# Fitting a nanobody to a helical surface on a LAGLIDADG domain-containing protein

This site mixes oily methionine and leucine side chains with charged glutamates and arginines, mostly on helices. A binder has to cover the nonpolar patches while leaving each nearby charge with either a partner or access to water. The target is a homing endonuclease LAGLIDADG domain-containing protein from an unclassified member of the Nitrososphaerota, possibly a single domain of it, and the binder is a nanobody (VHH). Every structure and outcome here is computed, and none comes from a measurement.

Target sequence: MGAMAALAAEMDRREREDMTPMRLLVLLLGTMGEIKHKTRLQKYAFLADSQYSQSQDGSKTKDLVCRWKLHRCGPFSEYLDLCVREAMDARLVTASEIRANKSRHTTYRLTVRGNAEHRRLLQSRKRVSRSIRGLLARFQHDSSEAALAKLVAKTTLETNLPGPAHAAC

Starting nanobody: EVQLVESGGGLVQAGGSLRLFCAASGFDVRYYYMAWLRQAPGKRREWVALIKPLDRTLYAKSVKDRFTISRDNAKNTVSLQMNSLKPEDTAIYFCAKIMILADDYQFSWGQGTQVTVSS

The predicted pose of the binder on its target:
């Protein structure tokens, strides 16, 4: 067994069913189909990361996989932002930019390869996948911007994020 | 352009200490899994130490409590402090960047630095 395979196996053994920024990103986009705007991606990832770390299914509270801080537009993780770039370089994620009515927005989706990774993840990391999908189903059911903002504000207080007291965008 | 350059290797007597450095460019070491691996003469390459985002660490059993991996975000470097060195620690040491794919891992590593521990 090569050194890389041995390290990967040890990481899996010690962190079986572990959440990583890449796994979180793939599960978010795979479950939701697409996410418009970087700020929404950050918000959904923040909610999923926070809720997953508070799992109570007979296990202990897990560490967050991303470092979160409050920015002007809500919770933000540089770790996740860089993970998106890495996923695009690996052709797992695509970002489309559309200009309309003097505004720009970016829409994130999984590529064909990214969707294949998502399906493999659902089989190989069943516990974390089930947990995230369940959380996201709740978010999608109540998908208004006001509902999302309210949930983000509540979660921000519960996690005591560093940064300004208000986020606005 | 991702580049990793190891340094700090050399000759040291058993029981001694040595500190290795990995200078990274093209990415920020703060946000990645980083590792040290080694390859001794006539043996397969083996992993030694891992540091994760948020500075959690993992060590191979053979080096636990003797080696310490750390990173310096300001200098964009990763270090390996090696104490209580033994002749079996003689190897070429490699610094690696690890990208974790959904169900796979992608590695980049440097050219390595030689550590020789004399008995």

Numbering runs sequentially along each chain, without an antibody numbering scheme. Target residues are marked as such, and all others belong to the nanobody. Each candidate is made from and compared with the template, meaning the best design so far.

## 1. Ala102Tyr

What happens when Ala102Tyr puts an aromatic ring into CDR3?

The candidate ranks lower. Ala102 rests against target Val26, Glu117 and Leu121, and its backbone hydrogen-bonds to target Arg23. With tyrosine the complex cannot be modelled reliably, so crowding by the ring is only a plausible explanation.

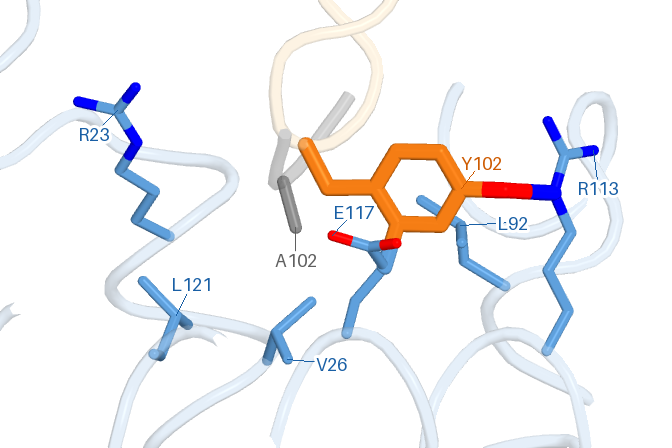
Ala102Tyr is shown with the old side chain in gray, the new one in orange and target residues, including Arg23, Val26, Glu117 and Leu121, in blue. These views use one predicted model apiece and draw its polar contacts as dashes; the description keeps to bonds found in a majority of the models.

## 2. Lys97Phe

How does Lys97Phe, at the base of CDR3, affect the design?

It is predicted to impair binding. Lys97 only grazes target Glu86, and the phenylalanine version has no dependable placement on the target. The lysine may matter for its charge or for the shape of the loop, but the contacts do not settle this.

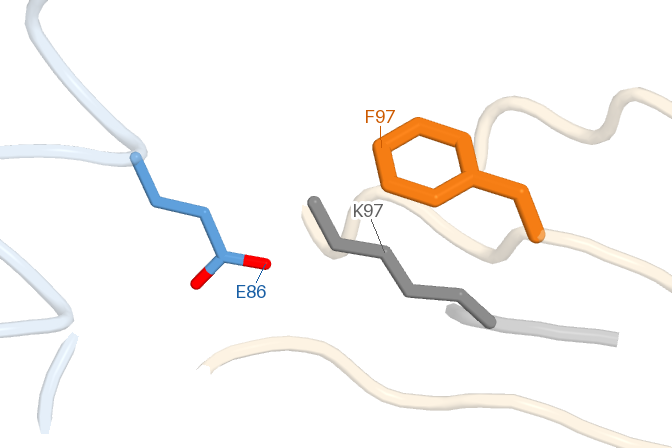
Lys97Phe is shown beside target Glu86.

## 3. Pro53Ser

What does Pro53Ser do in CDR2?

Predicted binding is essentially unchanged, and the template keeps proline. The proline ring lies against target Tyr79, whereas serine makes no lasting contact, which suggests that this packing contributes little in the starting design.

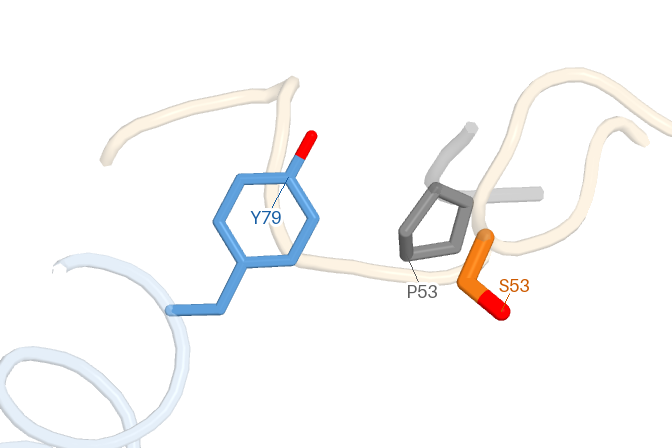
Pro53Ser is shown with target Tyr79.

## 4. Leu54Lys + Phe107Asp

What follows when Leu54Lys + Phe107Asp replaces nonpolar residues in CDR2 and CDR3 with charged ones?

The candidate ranks about level and is not kept. Leu54 packs against target Arg67 and Tyr79, while Lys54 merely brushes target Asp63. Asp107 touches target Met4, as phenylalanine does.

The nanobody also shifts. Leu50 and Ile98 gain packing on target Leu7 and Met4 respectively, while Tyr105 lets go of target Met11 and Asp12. Such gains and losses may cancel.

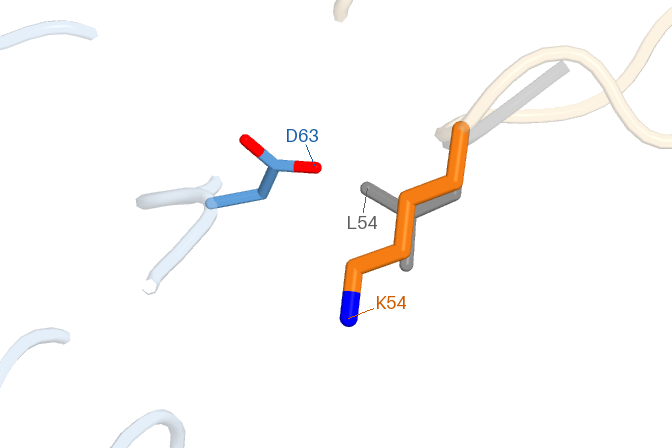
Leu54Lys is shown near target Asp63, with the old binder laid onto the new pose.

## 5. Ala35Tyr + Asp103Glu

How does the design respond to Ala35Tyr + Asp103Glu, which enlarges side chains in CDR1 and CDR3?

The predicted effect is negative. In the template, Ala35 lies just within reach of target Leu7, and Asp103 hydrogen-bonds to target Ser124 and makes a backbone hydrogen bond with target Glu117. The candidate gives no trustworthy structure, and either edit could be responsible.

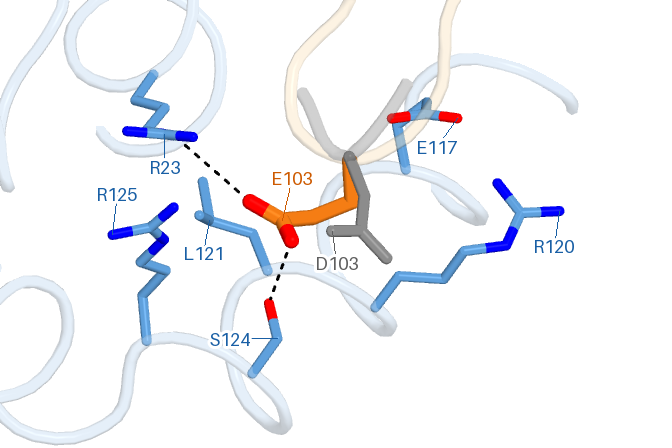
Asp103Glu is shown among target Glu117, Arg120, Leu121, Ser124 and Arg125.

## 6. Ile98Val

Does shortening a CDR3 side chain with Ile98Val matter?

The ranking hardly moves, so isoleucine stays. Ile98 skims target Leu7, whereas Val98 settles against target Met11, and the backbone hydrogen bond between Asp103 and target Glu117 is lost. Either branched, nonpolar residue seems acceptable beside this oily patch.

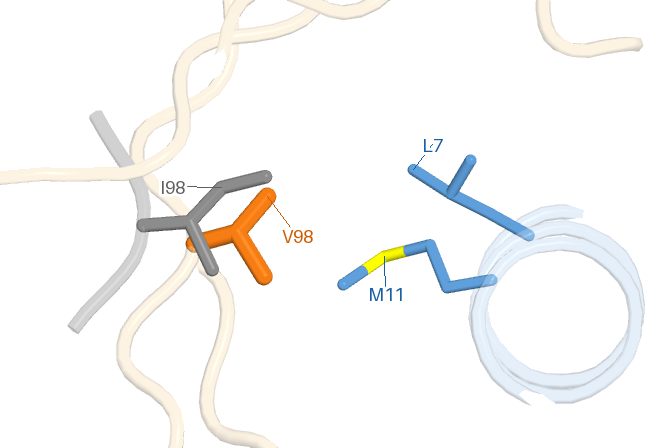
Ile98Val is shown with target Leu7 and Met11.

## 7. Lys52Arg

What comes of exchanging one positive CDR2 residue for another in Lys52Arg?

The modelled interface is about as good as before, and lysine is retained. Both residues form a salt bridge with target Glu15. Tyr33 gains a hydrogen bond to that glutamate, but Arg52 sits close to the like charge of target Arg14, which may offset any benefit.

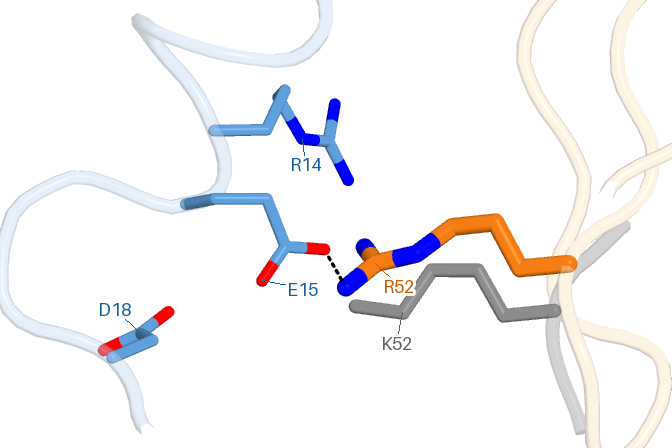
Lys52Arg is shown with target Arg14, Glu15 and Asp18.

## 8. Ala102Leu

How does Ala102Leu, a larger aliphatic residue in CDR3, fare?

Predicted binding is about the same, and alanine remains. Leucine preserves the backbone hydrogen bond to target Arg23 and reaches target Met22, but no longer packs against target Leu121. Asp103 also loses its backbone bond with target Glu117. The position apparently accommodates a flexible leucine more readily than a tyrosine ring, without rewarding the extra size.

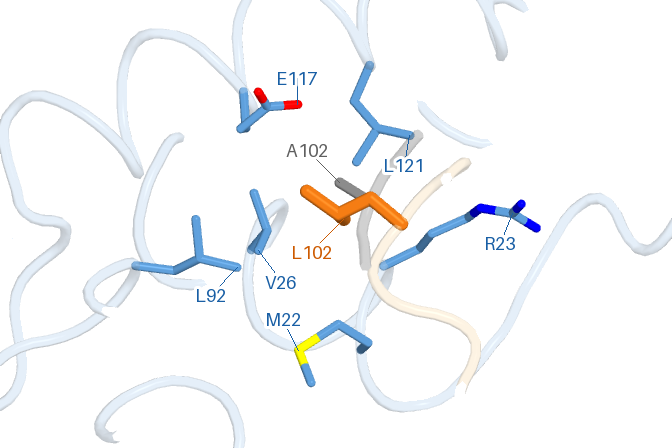
Ala102Leu is shown among target Met22, Arg23, Val26, Glu117 and Leu121.

## 9. Leu54Asp + Asp103Thr

What is the effect of Leu54Asp + Asp103Thr, which adds an acid to CDR2 and removes one from CDR3?

The modelled interface improves greatly, and this candidate becomes the template. Thr103 keeps the backbone bond with target Glu117 and trades the bond to target Ser124 for hydrogen bonds to target Glu117 and Arg120. It also packs against target Arg120, Leu121 and Arg125. A neutral hydroxyl plausibly suits a neighbouring glutamate better than another negative charge does.

Asp54 has only marginal contact with target Arg67, although Pro53 gains a backbone hydrogen bond to that arginine. Tyr33 also gains a bond to target Glu15. Neither edit is tested alone, so the credit belongs to the pair.

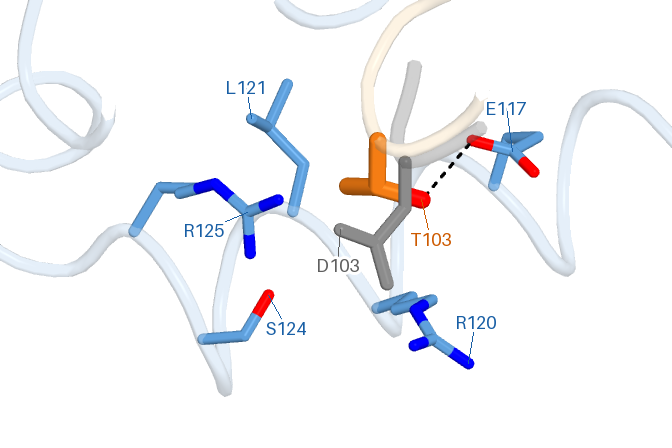
Asp103Thr is shown with target Glu117, Arg120, Leu121, Ser124 and Arg125.

## 10. Tyr32Lys

What happens when Tyr32Lys places a positive CDR1 residue opposite target Glu86?

Predicted binding is sharply reduced. Tyr32 packs against target Leu82 and Glu86 and hydrogen-bonds to the glutamate. Lysine forms a salt bridge there but gives up the leucine, and Ile98 and Thr103 lose packing elsewhere. An ion pair seems a poor substitute for a ring that serves nonpolar and polar neighbours together.

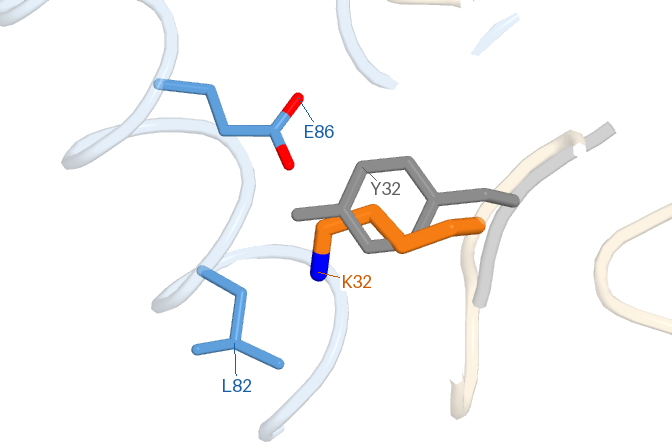
Tyr32Lys is shown with target Leu82 and Glu86.

## 11. Tyr105Leu

Where does Tyr105Leu, an aromatic-to-aliphatic swap in CDR3, rank?

It ranks far lower. Tyr105 spans target Ala8 and Met11, while leucine reaches only the alanine. Tyr33 also loses its hydrogen bond to target Glu15, and Tyr31 its packing on target Tyr79. The broad ring probably helps seat the nanobody on the target's first helix.

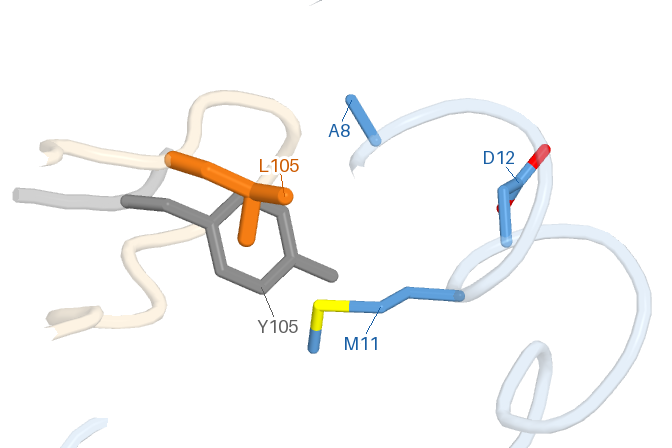
Tyr105Leu is shown with target Ala8, Met11 and Asp12.

## 12. Ile98Arg

What does the long, charged side chain of Ile98Arg do in CDR3?

The predicted effect is strongly negative. In this template Ile98 lies against target Met11, and with arginine no reliable binding arrangement emerges. Since valine is tolerated in the earlier template, the likely problem is forcing charge and length into a nonpolar spot.

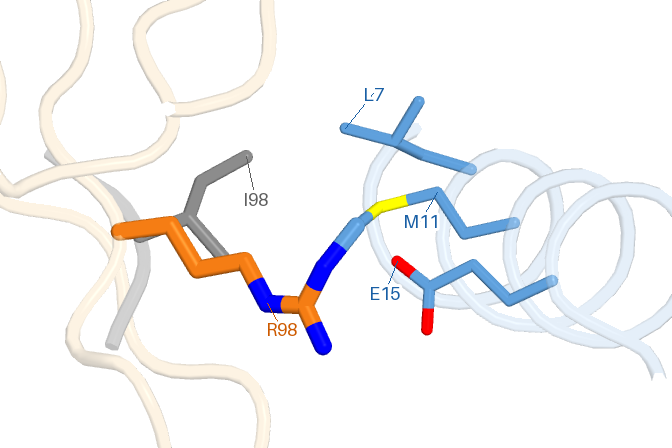
Ile98Arg is shown with target Leu7, Met11 and Glu15.

## 13. Pro53Thr

How does Pro53Thr, a small branched alcohol in CDR2, compare with the template?

It is predicted to improve binding and is carried forward. Thr53 retains the backbone hydrogen bond with target Arg67, and Tyr31 now packs against that arginine. Meanwhile Trp47 loses contact with target Glu10, and Leu101 with target Leu92. These contacts do not clearly explain the gain.

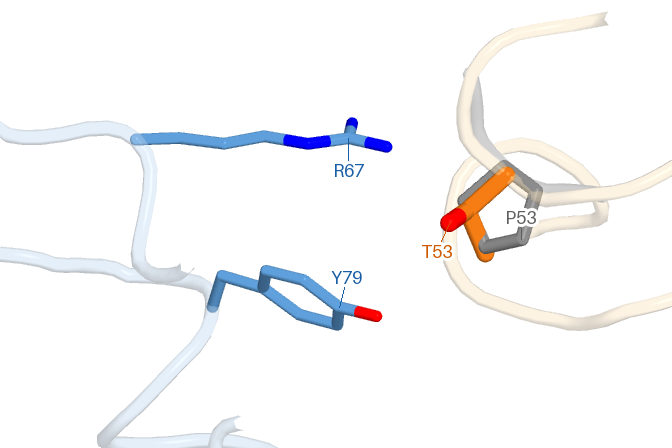
Pro53Thr is shown with target Arg67 and Tyr79.

## 14. Ile100Val

What results from trimming a carbon from CDR3 with Ile100Val?

The candidate ranks higher and becomes the template. Both residues scarcely reach target Met22, so the effect is probably indirect. Tyr31 exchanges its packing on target Arg67 for a hydrogen bond to target Glu78, and Thr53 now both packs against and hydrogen-bonds to target Tyr79.

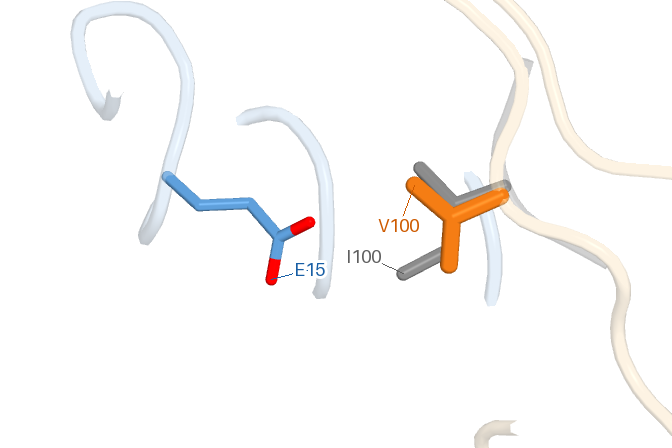
Ile100Val is shown with target Glu15.

## 15. Thr53Met + Ala102Leu

How does Thr53Met + Ala102Leu, which adds nonpolar bulk to CDR2 and CDR3, turn out?

The modelled interface deteriorates. Met53 still touches target Tyr79 but loses the hydrogen bond to it. Leu102 adds contact with target Met22, while neighbouring Thr103 loses a hydrogen bond to target Glu117 and its packing on target Arg120 and Leu121. Ala102Leu alone is neutral in candidate 8, but that design lacks Thr103, so either edit may contribute here.

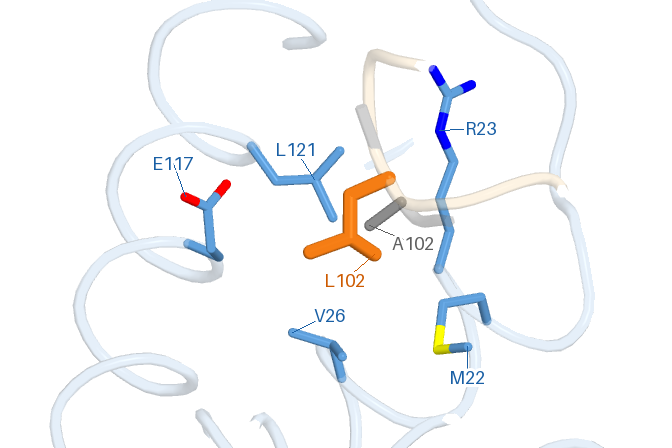
Ala102Leu is shown with target Met22, Arg23, Val26, Glu117 and Leu121.

## 16. Thr53Pro + Leu58Tyr

What happens when Thr53Pro + Leu58Tyr returns proline to CDR2 and adds a tyrosine?

Predicted binding is reduced. Proline keeps the backbone bond with target Arg67 but loses both packing and hydrogen bonding with target Tyr79. Tyr58 lies against target Arg14, as leucine does, and gains a hydrogen bond to target Glu15 while Tyr105 loses its own to that residue. Candidate 13 makes proline a suspect, though the edits are not separated here.

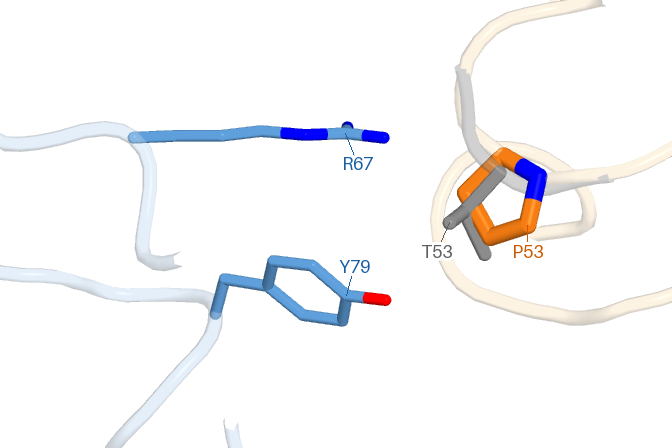
Thr53Pro is shown with target Arg67 and Tyr79.

## 17. Thr53Trp

What does the large indole of Thr53Trp bring to CDR2?

The edit is predicted to impair binding. Tryptophan packs against target Pro21 and Tyr79 and makes a backbone hydrogen bond with the tyrosine. However, threonine's side-chain bond to that tyrosine and its backbone bond with target Arg67 are gone, and the added surface apparently does not compensate.

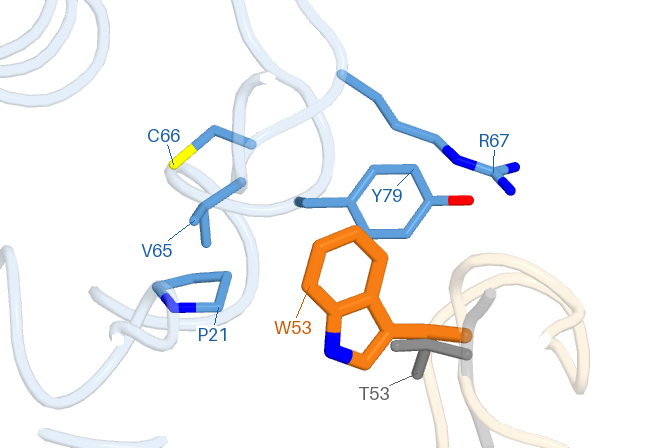
Thr53Trp is shown among target Pro21, Val65, Cys66, Arg67 and Tyr79.

## 18. Thr53Ile

How does Thr53Ile fare, keeping the branched shape without the hydroxyl?

It ranks lower, so threonine stays. Isoleucine still rests on target Tyr79 but hydrogen-bonds to neither that residue nor target Arg67. Branching and packing alone seem insufficient in this template.

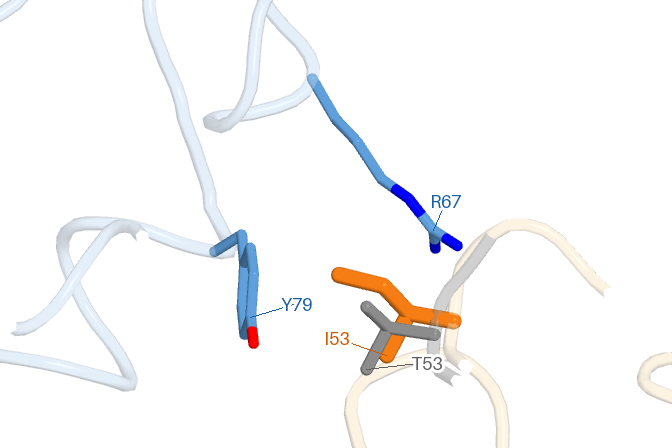
Thr53Ile is shown with target Arg67 and Tyr79.

## The final design and what the target wants

The best design is candidate 14, which carries Pro53Thr + Leu54Asp + Ile100Val + Asp103Thr. It ranks far higher than the start, and its interface is predicted with confidence.

Final nanobody: EVQLVESGGGLVQAGGSLRLFCAASGFDVRYYYMAWLRQAPGKRREWVALIKTDDRTLYAKSVKDRFTISRDNAKNTVSLQMNSLKPEDTAIYFCAKIMVLATDYQFSWGQGTQVTVSS

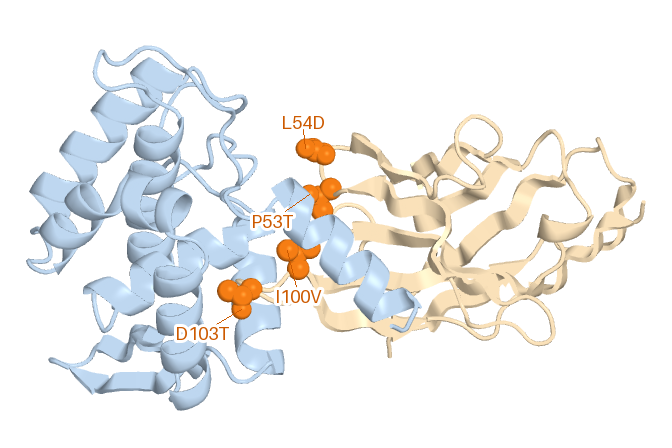
The whole final complex is shown with the target in pale blue, the binder in pale orange and the side chains that differ from the start as orange spheres.

The predictions favor broad nonpolar cover for target Met4, Leu7 and Met11, supplied by Tyr33, Trp47, Leu50, Ile98, Tyr105, Phe107 and Trp109. Beside that patch, target Glu15 pairs with Lys52, Tyr33 and Tyr105. Tyrosine also suits positions 31 and 32, where the rings cover target Leu82 and hydrogen-bond to target Glu78 and Glu86 respectively.

Elsewhere they favor compact residues: alanine at 102 against target Arg23 and Val26, valine at 100, and threonine at 103 beside target Glu117, whose benefit is seen only together with Asp54. Threonine is also preferred at 53, near target Arg67 and Tyr79. Its shape and hydroxyl may both count, since serine brings no gain in the starting design and isoleucine ranks lower later.

The predictions argue against arginine at 98, phenylalanine at 97, tyrosine at 102 and larger nonpolar residues at 53. They also strongly disfavor trading Tyr105 for leucine, or Tyr32 for lysine even though it offers a salt bridge.